Side-chain replacements in a minibinder against Pyropia yezoensis ycf83

The starting design was a 76-residue, four-helix minibinder that lay across a short helix and neighboring loops of ycf83, an uncharacterized protein from Pyropia yezoensis. Every structure and binding outcome here was computed, and none was measured.

Target sequence: MEGNMGFITITKPALKQIAILKNDHENDVHLRIGVRQGGCSGMSYSMNFEHVDKLKDTDERLRLDNFSVVCDPKSLLYLYGLSLDFSSELIGGGFQFSNPNASQTCGCGKSFSG

Starting binder sequence: SRELRLLLEITELMERMAARPEEASDADKRRLIRLLRQLAKEGVFAGLERAIEREDFAKIREIARYFRRVYEKMNQ

Folding the sequences together gives this model.
């Protein structure tokens, strides 16, 4: 029951945790996943709930039961092969971005705002 | 834009290499890696660079289709 958005994989634990976080937001939001400048390798992953009015026709979407995960086309380029996972471990837990196609992408750059 | 031109050139080169693997040269591989490093910092496409070095043309074809799709979205 993992979700796929092109060649980006979102694991079942990650989908479950995203759904939990969605419950803290109003109904008119989607989750945007992307990259921005910064972090250890000069690029960092981002996750933000934003209002659905920010959806663009060029965005890629993964439709879930009551909201979507979206990604802009430029970010899609850098995220080829990404796996988004979640761990509940007390040390090192949280959302985990893993991309075997990148030599070094820093998980420390993940940001979450709501 | 320069970014779109790079993406298109990269995509076309990958498509040609995948379509005619027996004609792909060491010069083609070096050019493709150079273009990728102009598009993003070294390491961002390390897996694709490994596929190029290993001549994994099935993987190159898969990535070319993805880059084409992204190019088309960005070129709207």
């Amino acid at each position: 029951m993992e979700g796929n958005m092109g060649f980006i994989t979102i694991t079942k634990p990650a989908l479950k945790q995203i759904a939990i976080l969605k419950n803290d937001h109003e109904n008119d939001v989607h989750l945007r996943i992307g990259v921005r400048q910064g972090g250890c390798s000069g690029m960092s992953y981002s996750m933000n709930f934003e209002h659905v009015d920010k959806l663009k026709d060029t965005d890629e979407r993964l439709r879930l039961d009551n909201f979507s995960v979206v990604c802009d086309p430029k970010s899609l380029l850098y995220l080829y092969g990404l796996s988004l996972d979640f761990s509940s471990e007390l040390i090192g837990g949280g959302f985990q971005f893993s991309n075997p196609n990148a030599s070094q992408t820093c998980g420390c750059g993940k940001s979450f705002s709501g | 834009s320069r970014e779109l031109r790079l993406l298109l050139e990269i995509t076309e080169l990958m498509e040609r290499m995948a379509a005619r693997p027996e004609e792909a040269s060491d010069a083609d591989k070096r050019r493709l890696i150079r273009l990728l490093r102009q598009l993003a910092k070294e390491g961002v496409f390390a897996g694709l660079e490994r596929a190029i070095e290993r001549e994994d043309f099935a993987k190159i074809r898969e990535i070319a289709r993805y880059f084409r799709r992204v190019y088309e979205k960005m070129n709207q």

The binder's fourth helix supplied much of the interface. Its I63, Y66, F67, V70 and M74 covered a largely hydrophobic patch formed by target F7, P73, L76, L77 and Y80, while its R69 and K73 made salt bridges with target E60. The binder loop after helix 2 rested on target M43 and Y78, and the beginning of helix 3 hydrogen bonded to the backbone of target P100 and N101. Replacements always refer to the binder, and each trial was built on the current lead, initially the starting design.

Trial 1, V44A/F45Y/R69K, performed about level with the starting design in silico. Alanine gave up the valine's contacts with target M43 and Y78, while tyrosine stayed against Y78 and added a hydrogen bond to the backbone of target L77. Lysine preserved the salt bridge to target E60. Gains and losses may have canceled, and the replacements were not kept.

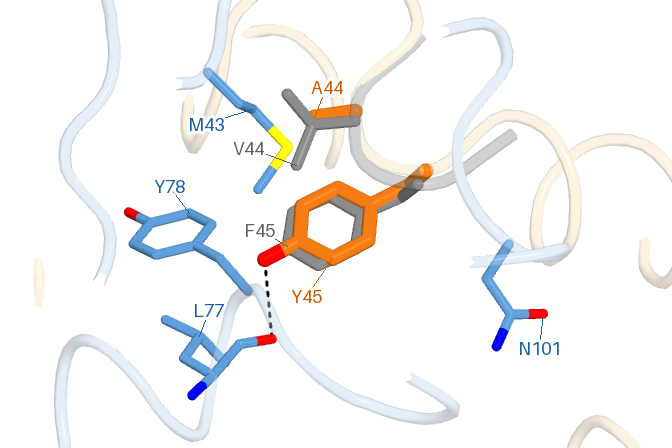
F45Y and V44A near target M43, L77, Y78 and N101, with old side chains gray, new ones orange and target residues blue. Here and below, any dashes link polar atoms that lie close in one sampled model; the description keeps to bonds found in a majority of the models.

In trial 2, A46L underperformed the current lead in silico. Like alanine, leucine made a backbone hydrogen bond with target N101 and touched target S103, but binder R50 lost its bond to the backbone of target P100. The larger side chain may have shifted helix 3 in this version of the binder.

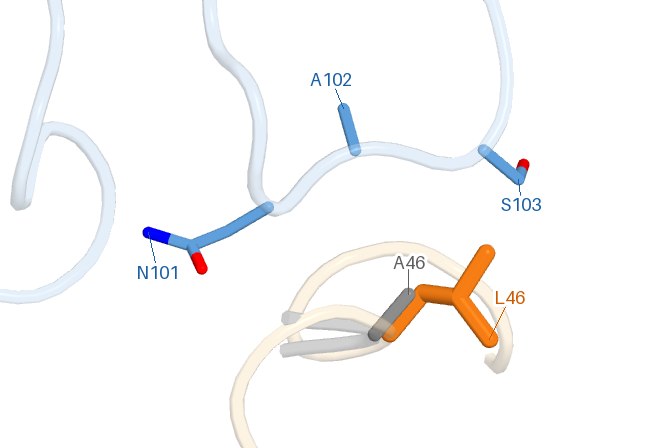
A46L beside target N101, A102 and S103.

Trial 3 combined A40G/G47D/I63Y and roughly matched the current lead in silico, so the lead stayed. Glycine lost the contact with target Y78, aspartate added contact with target N101, and tyrosine sat against target Y80 as isoleucine had. New backbone hydrogen bonds from binder L39 and K41 may have offset the loss of the bond between binder R50 and target P100.

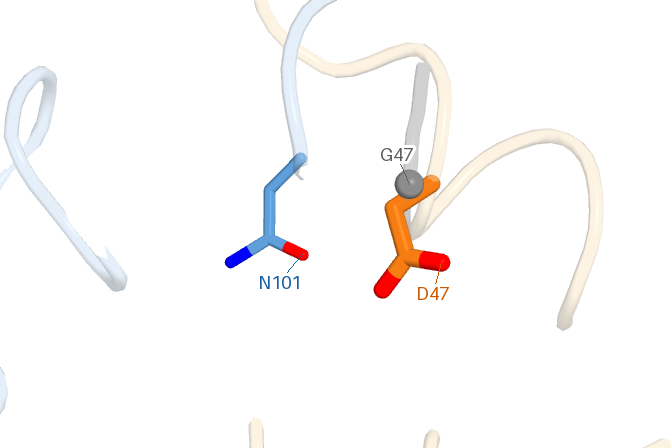
G47D next to target N101.

Trial 4 tested V44S/A46L/V70I, which underperformed in silico. Isoleucine reached target P73 and L76 as well as L77, but serine retained only the valine's contact with target M43, and position 46 lost its backbone hydrogen bond with target N101. The loop's contacts were rearranged, though no single replacement could be blamed.

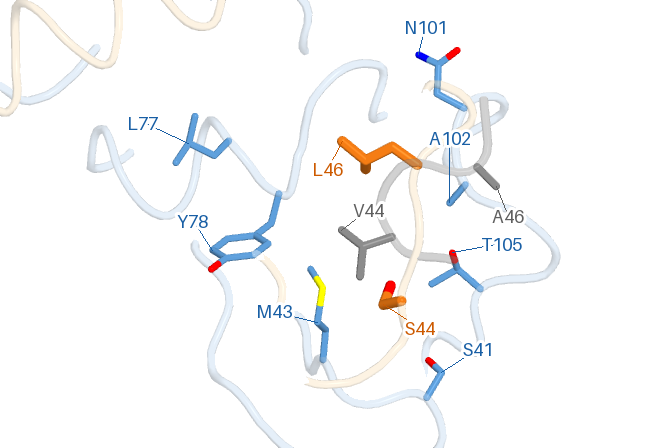
A46L and V44S with target M43, Y78, N101 and A102.

With G47L in trial 5, predicted performance was essentially unchanged, and glycine stayed. Leucine reached target Y80 and still hydrogen bonded to target N101 through its backbone. Meanwhile, binder L39, G43 and V44 lost contacts with target L77, S103 and Y78, respectively, which plausibly balanced the added hydrophobic contact.

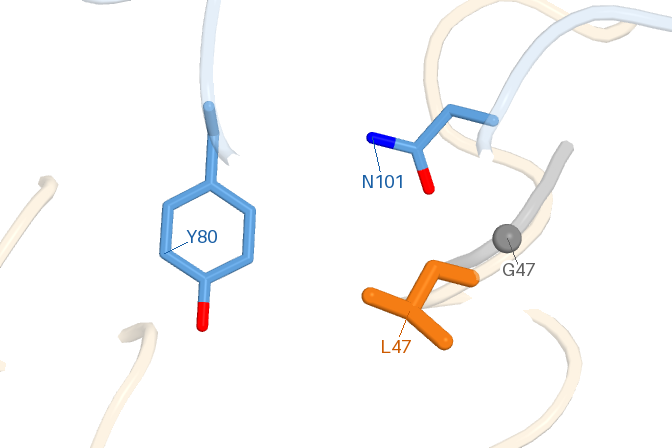
G47L alongside target Y80 and N101.

Trial 6, L39M/K41Y/G43M, underperformed by a wide margin in silico. The binder could no longer be placed reliably on the target. Previously, binder L39 had touched target L77, and binder G43 had paired its backbone with target S103. Crowding the loop or removing its flexible glycine could have been responsible, but these effects were not separated.

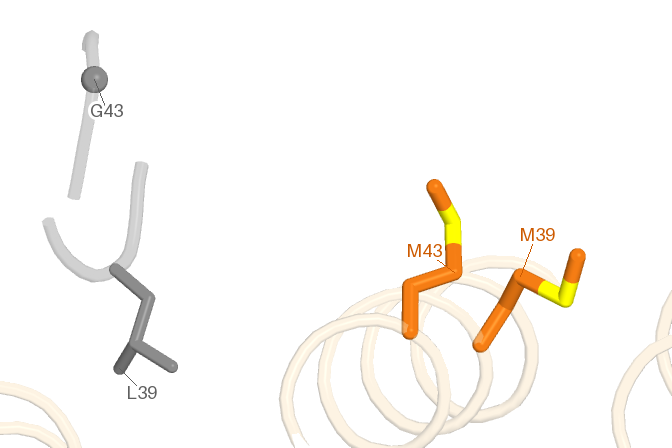
G43M and L39M with the old binder overlaid on the new pose and no target residue near enough to draw.

K41P, in trial 7, came out about even in silico and was not adopted. The lysine had only grazed target G42, whereas proline settled against target M43. Binder V44 and F45 both lost contact with target Y78, so the stiffer loop seemed to trade one hydrophobic contact site for another.

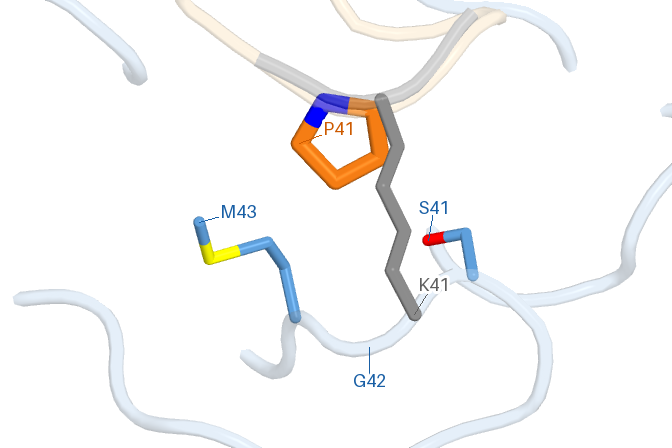
K41P near target S41, G42 and M43.

Trial 8 introduced E3D and made no appreciable difference in silico, leaving the lead unchanged. The shorter acid kept the salt bridge to target K74 without lying against that side chain as glutamate had. This suggested that the extra length mattered little.

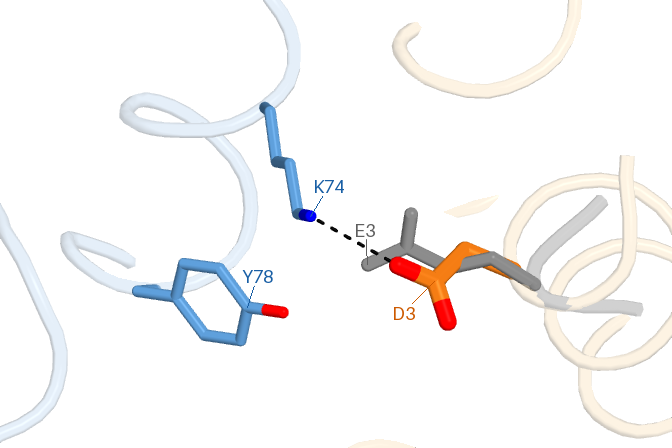
E3D with target K74 and Y78.

In trial 9, F45T performed on a par with the current lead in silico and was set aside. Threonine lost the aromatic contact with target Y78 and only brushed target N101. Helix 3 also lost hydrogen bonds, while binder L39 and G43 gained others, so the ring appeared dispensable in this setting.

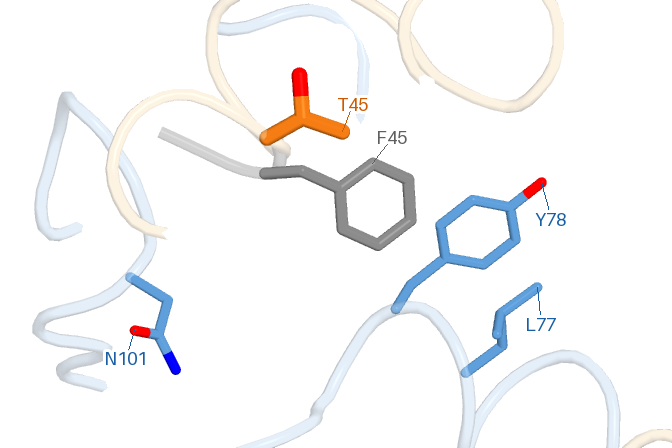
F45T among target L77, Y78 and N101.

The R50F variant of trial 10 underperformed in silico. Arginine had donated a hydrogen bond to the backbone of target P100, which a phenylalanine side chain cannot do, and the ring found no stable contact of its own. Binder V44 and M74 also lost contacts. A long polar donor seemed better suited here.

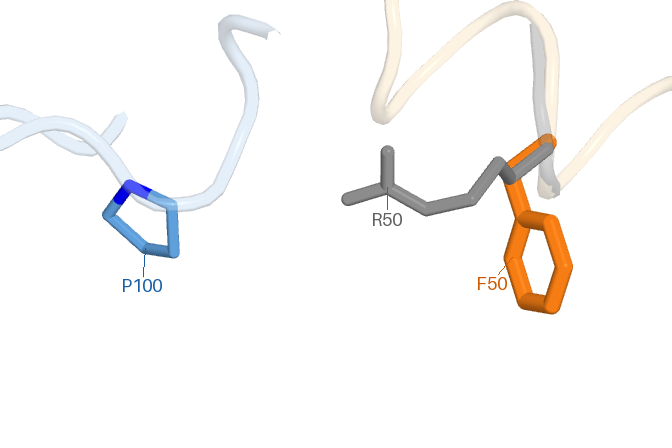
R50F and target P100.

Trial 11 brought together V44S/A46L/I63Y and outperformed the starting design in silico, becoming the current lead. Serine left target M43 and hydrogen bonded to target Q37 while staying against Y78. Leucine kept the backbone bond with target N101 and the contact with S103. Tyrosine still lay on target Y80, but also reached target N101 with a hydrogen bond that isoleucine's side chain could not make. Each replacement had appeared earlier without a gain, so the benefit probably depended on the combination.

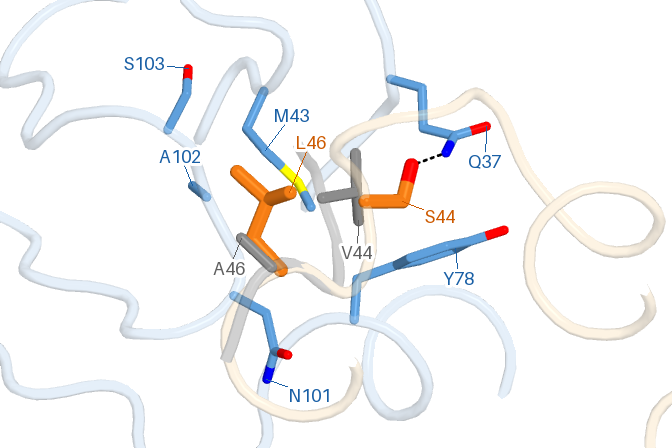
V44S and A46L with target Q37, M43, Y78, N101 and S103.

Trial 12 made the reversion Y63I, which greatly underperformed the current lead in silico. Without the tyrosine spanning target Y80 and N101, no dependable binding arrangement was predicted. This isolated Y63 as important alongside binder S44 and L46. In trial 3 it had not bonded to target N101, which may explain why no benefit showed there.

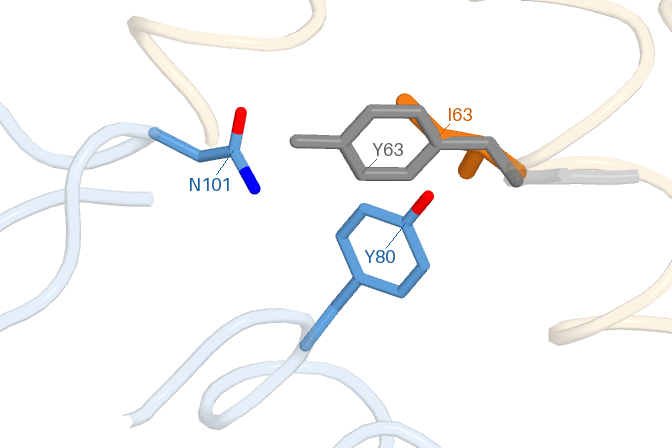
Y63I beside target Y80 and N101.

In trial 13, S44T/L46Q/R69D underperformed in silico. Threonine hydrogen bonded to the backbone of target S113 and G114 in place of Q37, and glutamine added a bond to the backbone of target S103. Aspartate replaced the salt bridge to target E60 with a close approach of like charges. Repulsion was a plausible cause, consistent with lysine being tolerated in trial 1, but it was not tested alone.

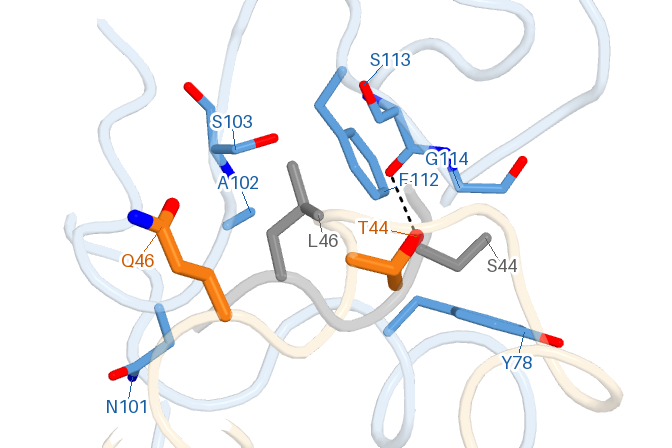
S44T and L46Q near target Y78, N101, S103, S113 and G114.

Trial 14 tried G47D by itself, and it outperformed the current lead in silico and was carried forward. Glycine had offered only backbone hydrogen bonds, whereas aspartate lay against target P100 and N101 while keeping a backbone bond to N101. Binder L46 gained a further bond to that asparagine. No salt bridge appeared, so a closer fit to the target loop was a likelier explanation than charge pairing.

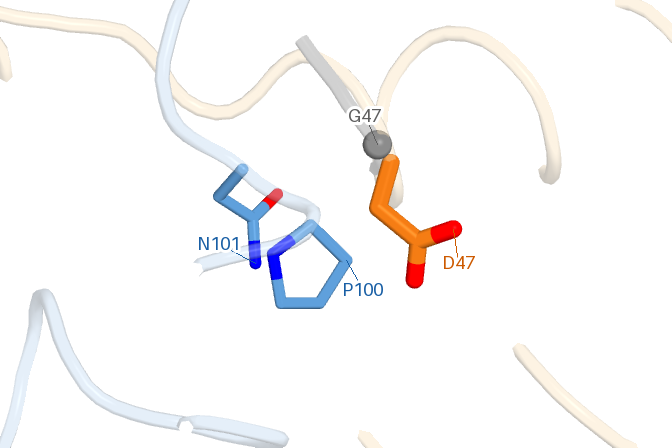
G47D against target P100 and N101.

For K41G in trial 15, the computed result was about the same, and lysine was retained. Both residues made only marginal contact with target Q37. Binder F45 gained a backbone bond with target N101, while binder E3 lost its salt bridge and binder L39 and F45 left target L77. As in trial 7, the lysine side chain seemed to contribute little.

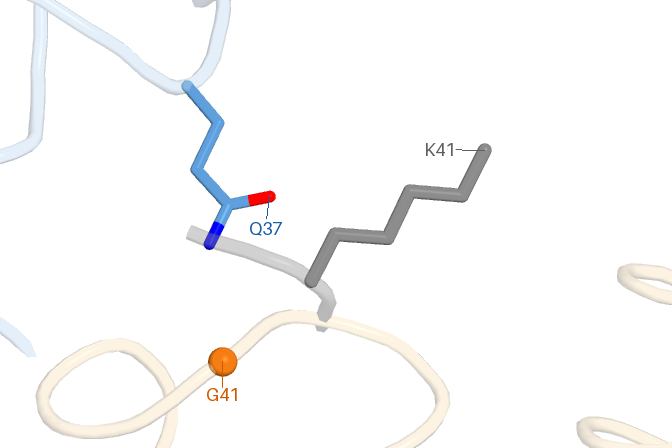
K41G near target Q37.

Trial 16, L46V/D47V/V70L, underperformed the current lead in silico. All three positions kept their target partners, so their own contacts did not explain the result. Elsewhere, the losses included the bond from binder R50 to target P100. Beta-branched valines may have suited the start of helix 3 less well, although the leucine could also have contributed.

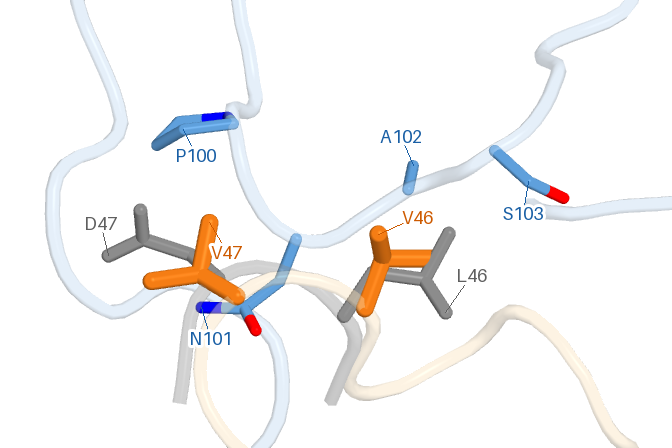
L46V and D47V with target P100, N101, A102 and S103.

In trial 17, A40G outperformed the current lead in silico and was kept. Alanine and glycine alike only skimmed target Q37 and Y78, and the one new contact was between binder K41 and target Q37. Glycine may have let the loop settle more comfortably, but the contacts offered little explanation.

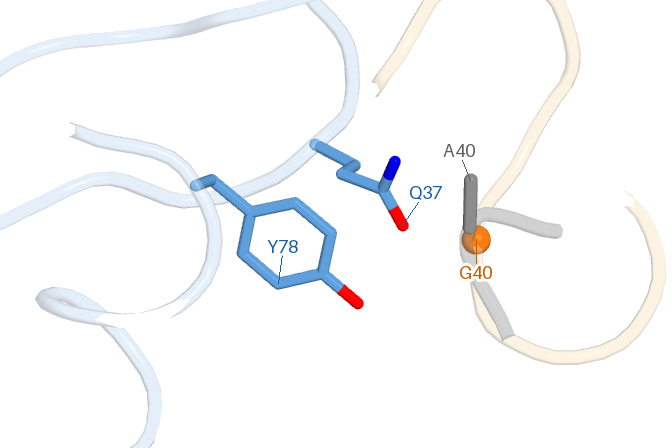
A40G beside target Q37 and Y78.

Trial 18 introduced L7Y/L48Y/Y66F, and the variant underperformed in silico. Binder Y7 made fuller contact with target L77, and binder Y48 bonded to that residue's backbone while touching target Y80 and N101. Phenylalanine kept the hydrophobic contacts at position 66 but lacked the hydroxyl that had bonded to the backbone of target L76. That loss, or strain from the added rings, may have outweighed the new contacts.

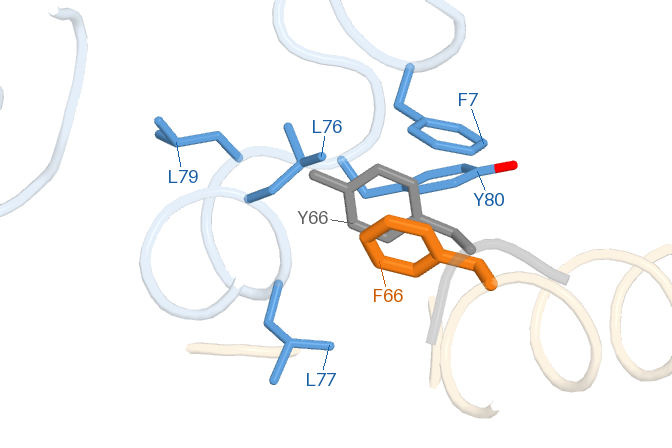
Y66F among target F7, L76, L77, L79 and Y80.

The best design overall came from trial 17. It carried A40G/V44S/A46L/G47D/I63Y, had a confidently predicted interface, and outperformed the starting design in silico by a large margin.

Final binder sequence: SRELRLLLEITELMERMAARPEEASDADKRRLIRLLRQLGKEGSFLDLERAIEREDFAKIREYARYFRRVYEKMNQ

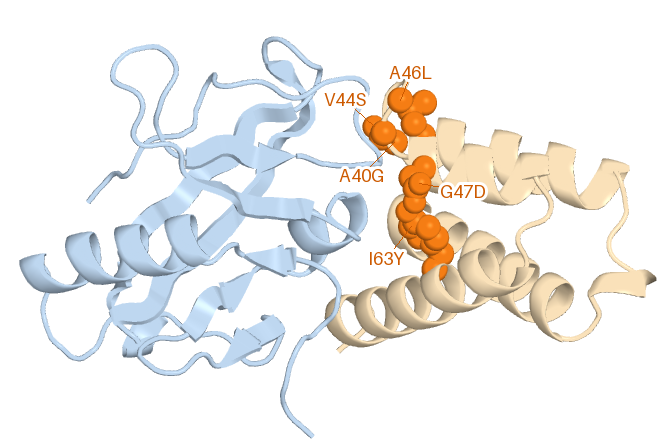
The whole final complex, with the target pale blue, the binder pale orange and side chains that differ from the start as orange spheres.

For this target, the predictions favored a helix that covered its hydrophobic patch and made hydrogen bonds at the edges. Binder F67, V70 and M74 supplied nonpolar surface around target P73, L76 and L77. Tyrosine at binder position 63, spanning target Y80 and N101, had the clearest individual support. The predictions also leaned toward tyrosine at binder position 66 and a positive charge at 69, joining binder K73 opposite target E60, although that evidence came from combined replacements.

Along the target loop from P100 to S103, the predictions favored backbone hydrogen bonds from the start of binder helix 3, with aspartate at 47 and arginine at 50. Leucine at binder position 46 was part of a gain only together with serine at 44 and tyrosine at 63. Glycine at 40 was preferred once those three and D47 were present, while binder positions 3, 41 and 45 tolerated the alternatives tried.

The predictions disfavored phenylalanine at binder position 50 and leucine at 46 without Y63. With less certainty about the individual causes, they also argued against an acid facing target E60, paired valines at binder positions 46 and 47, and several bulky replacements at once across binder positions 39 to 43.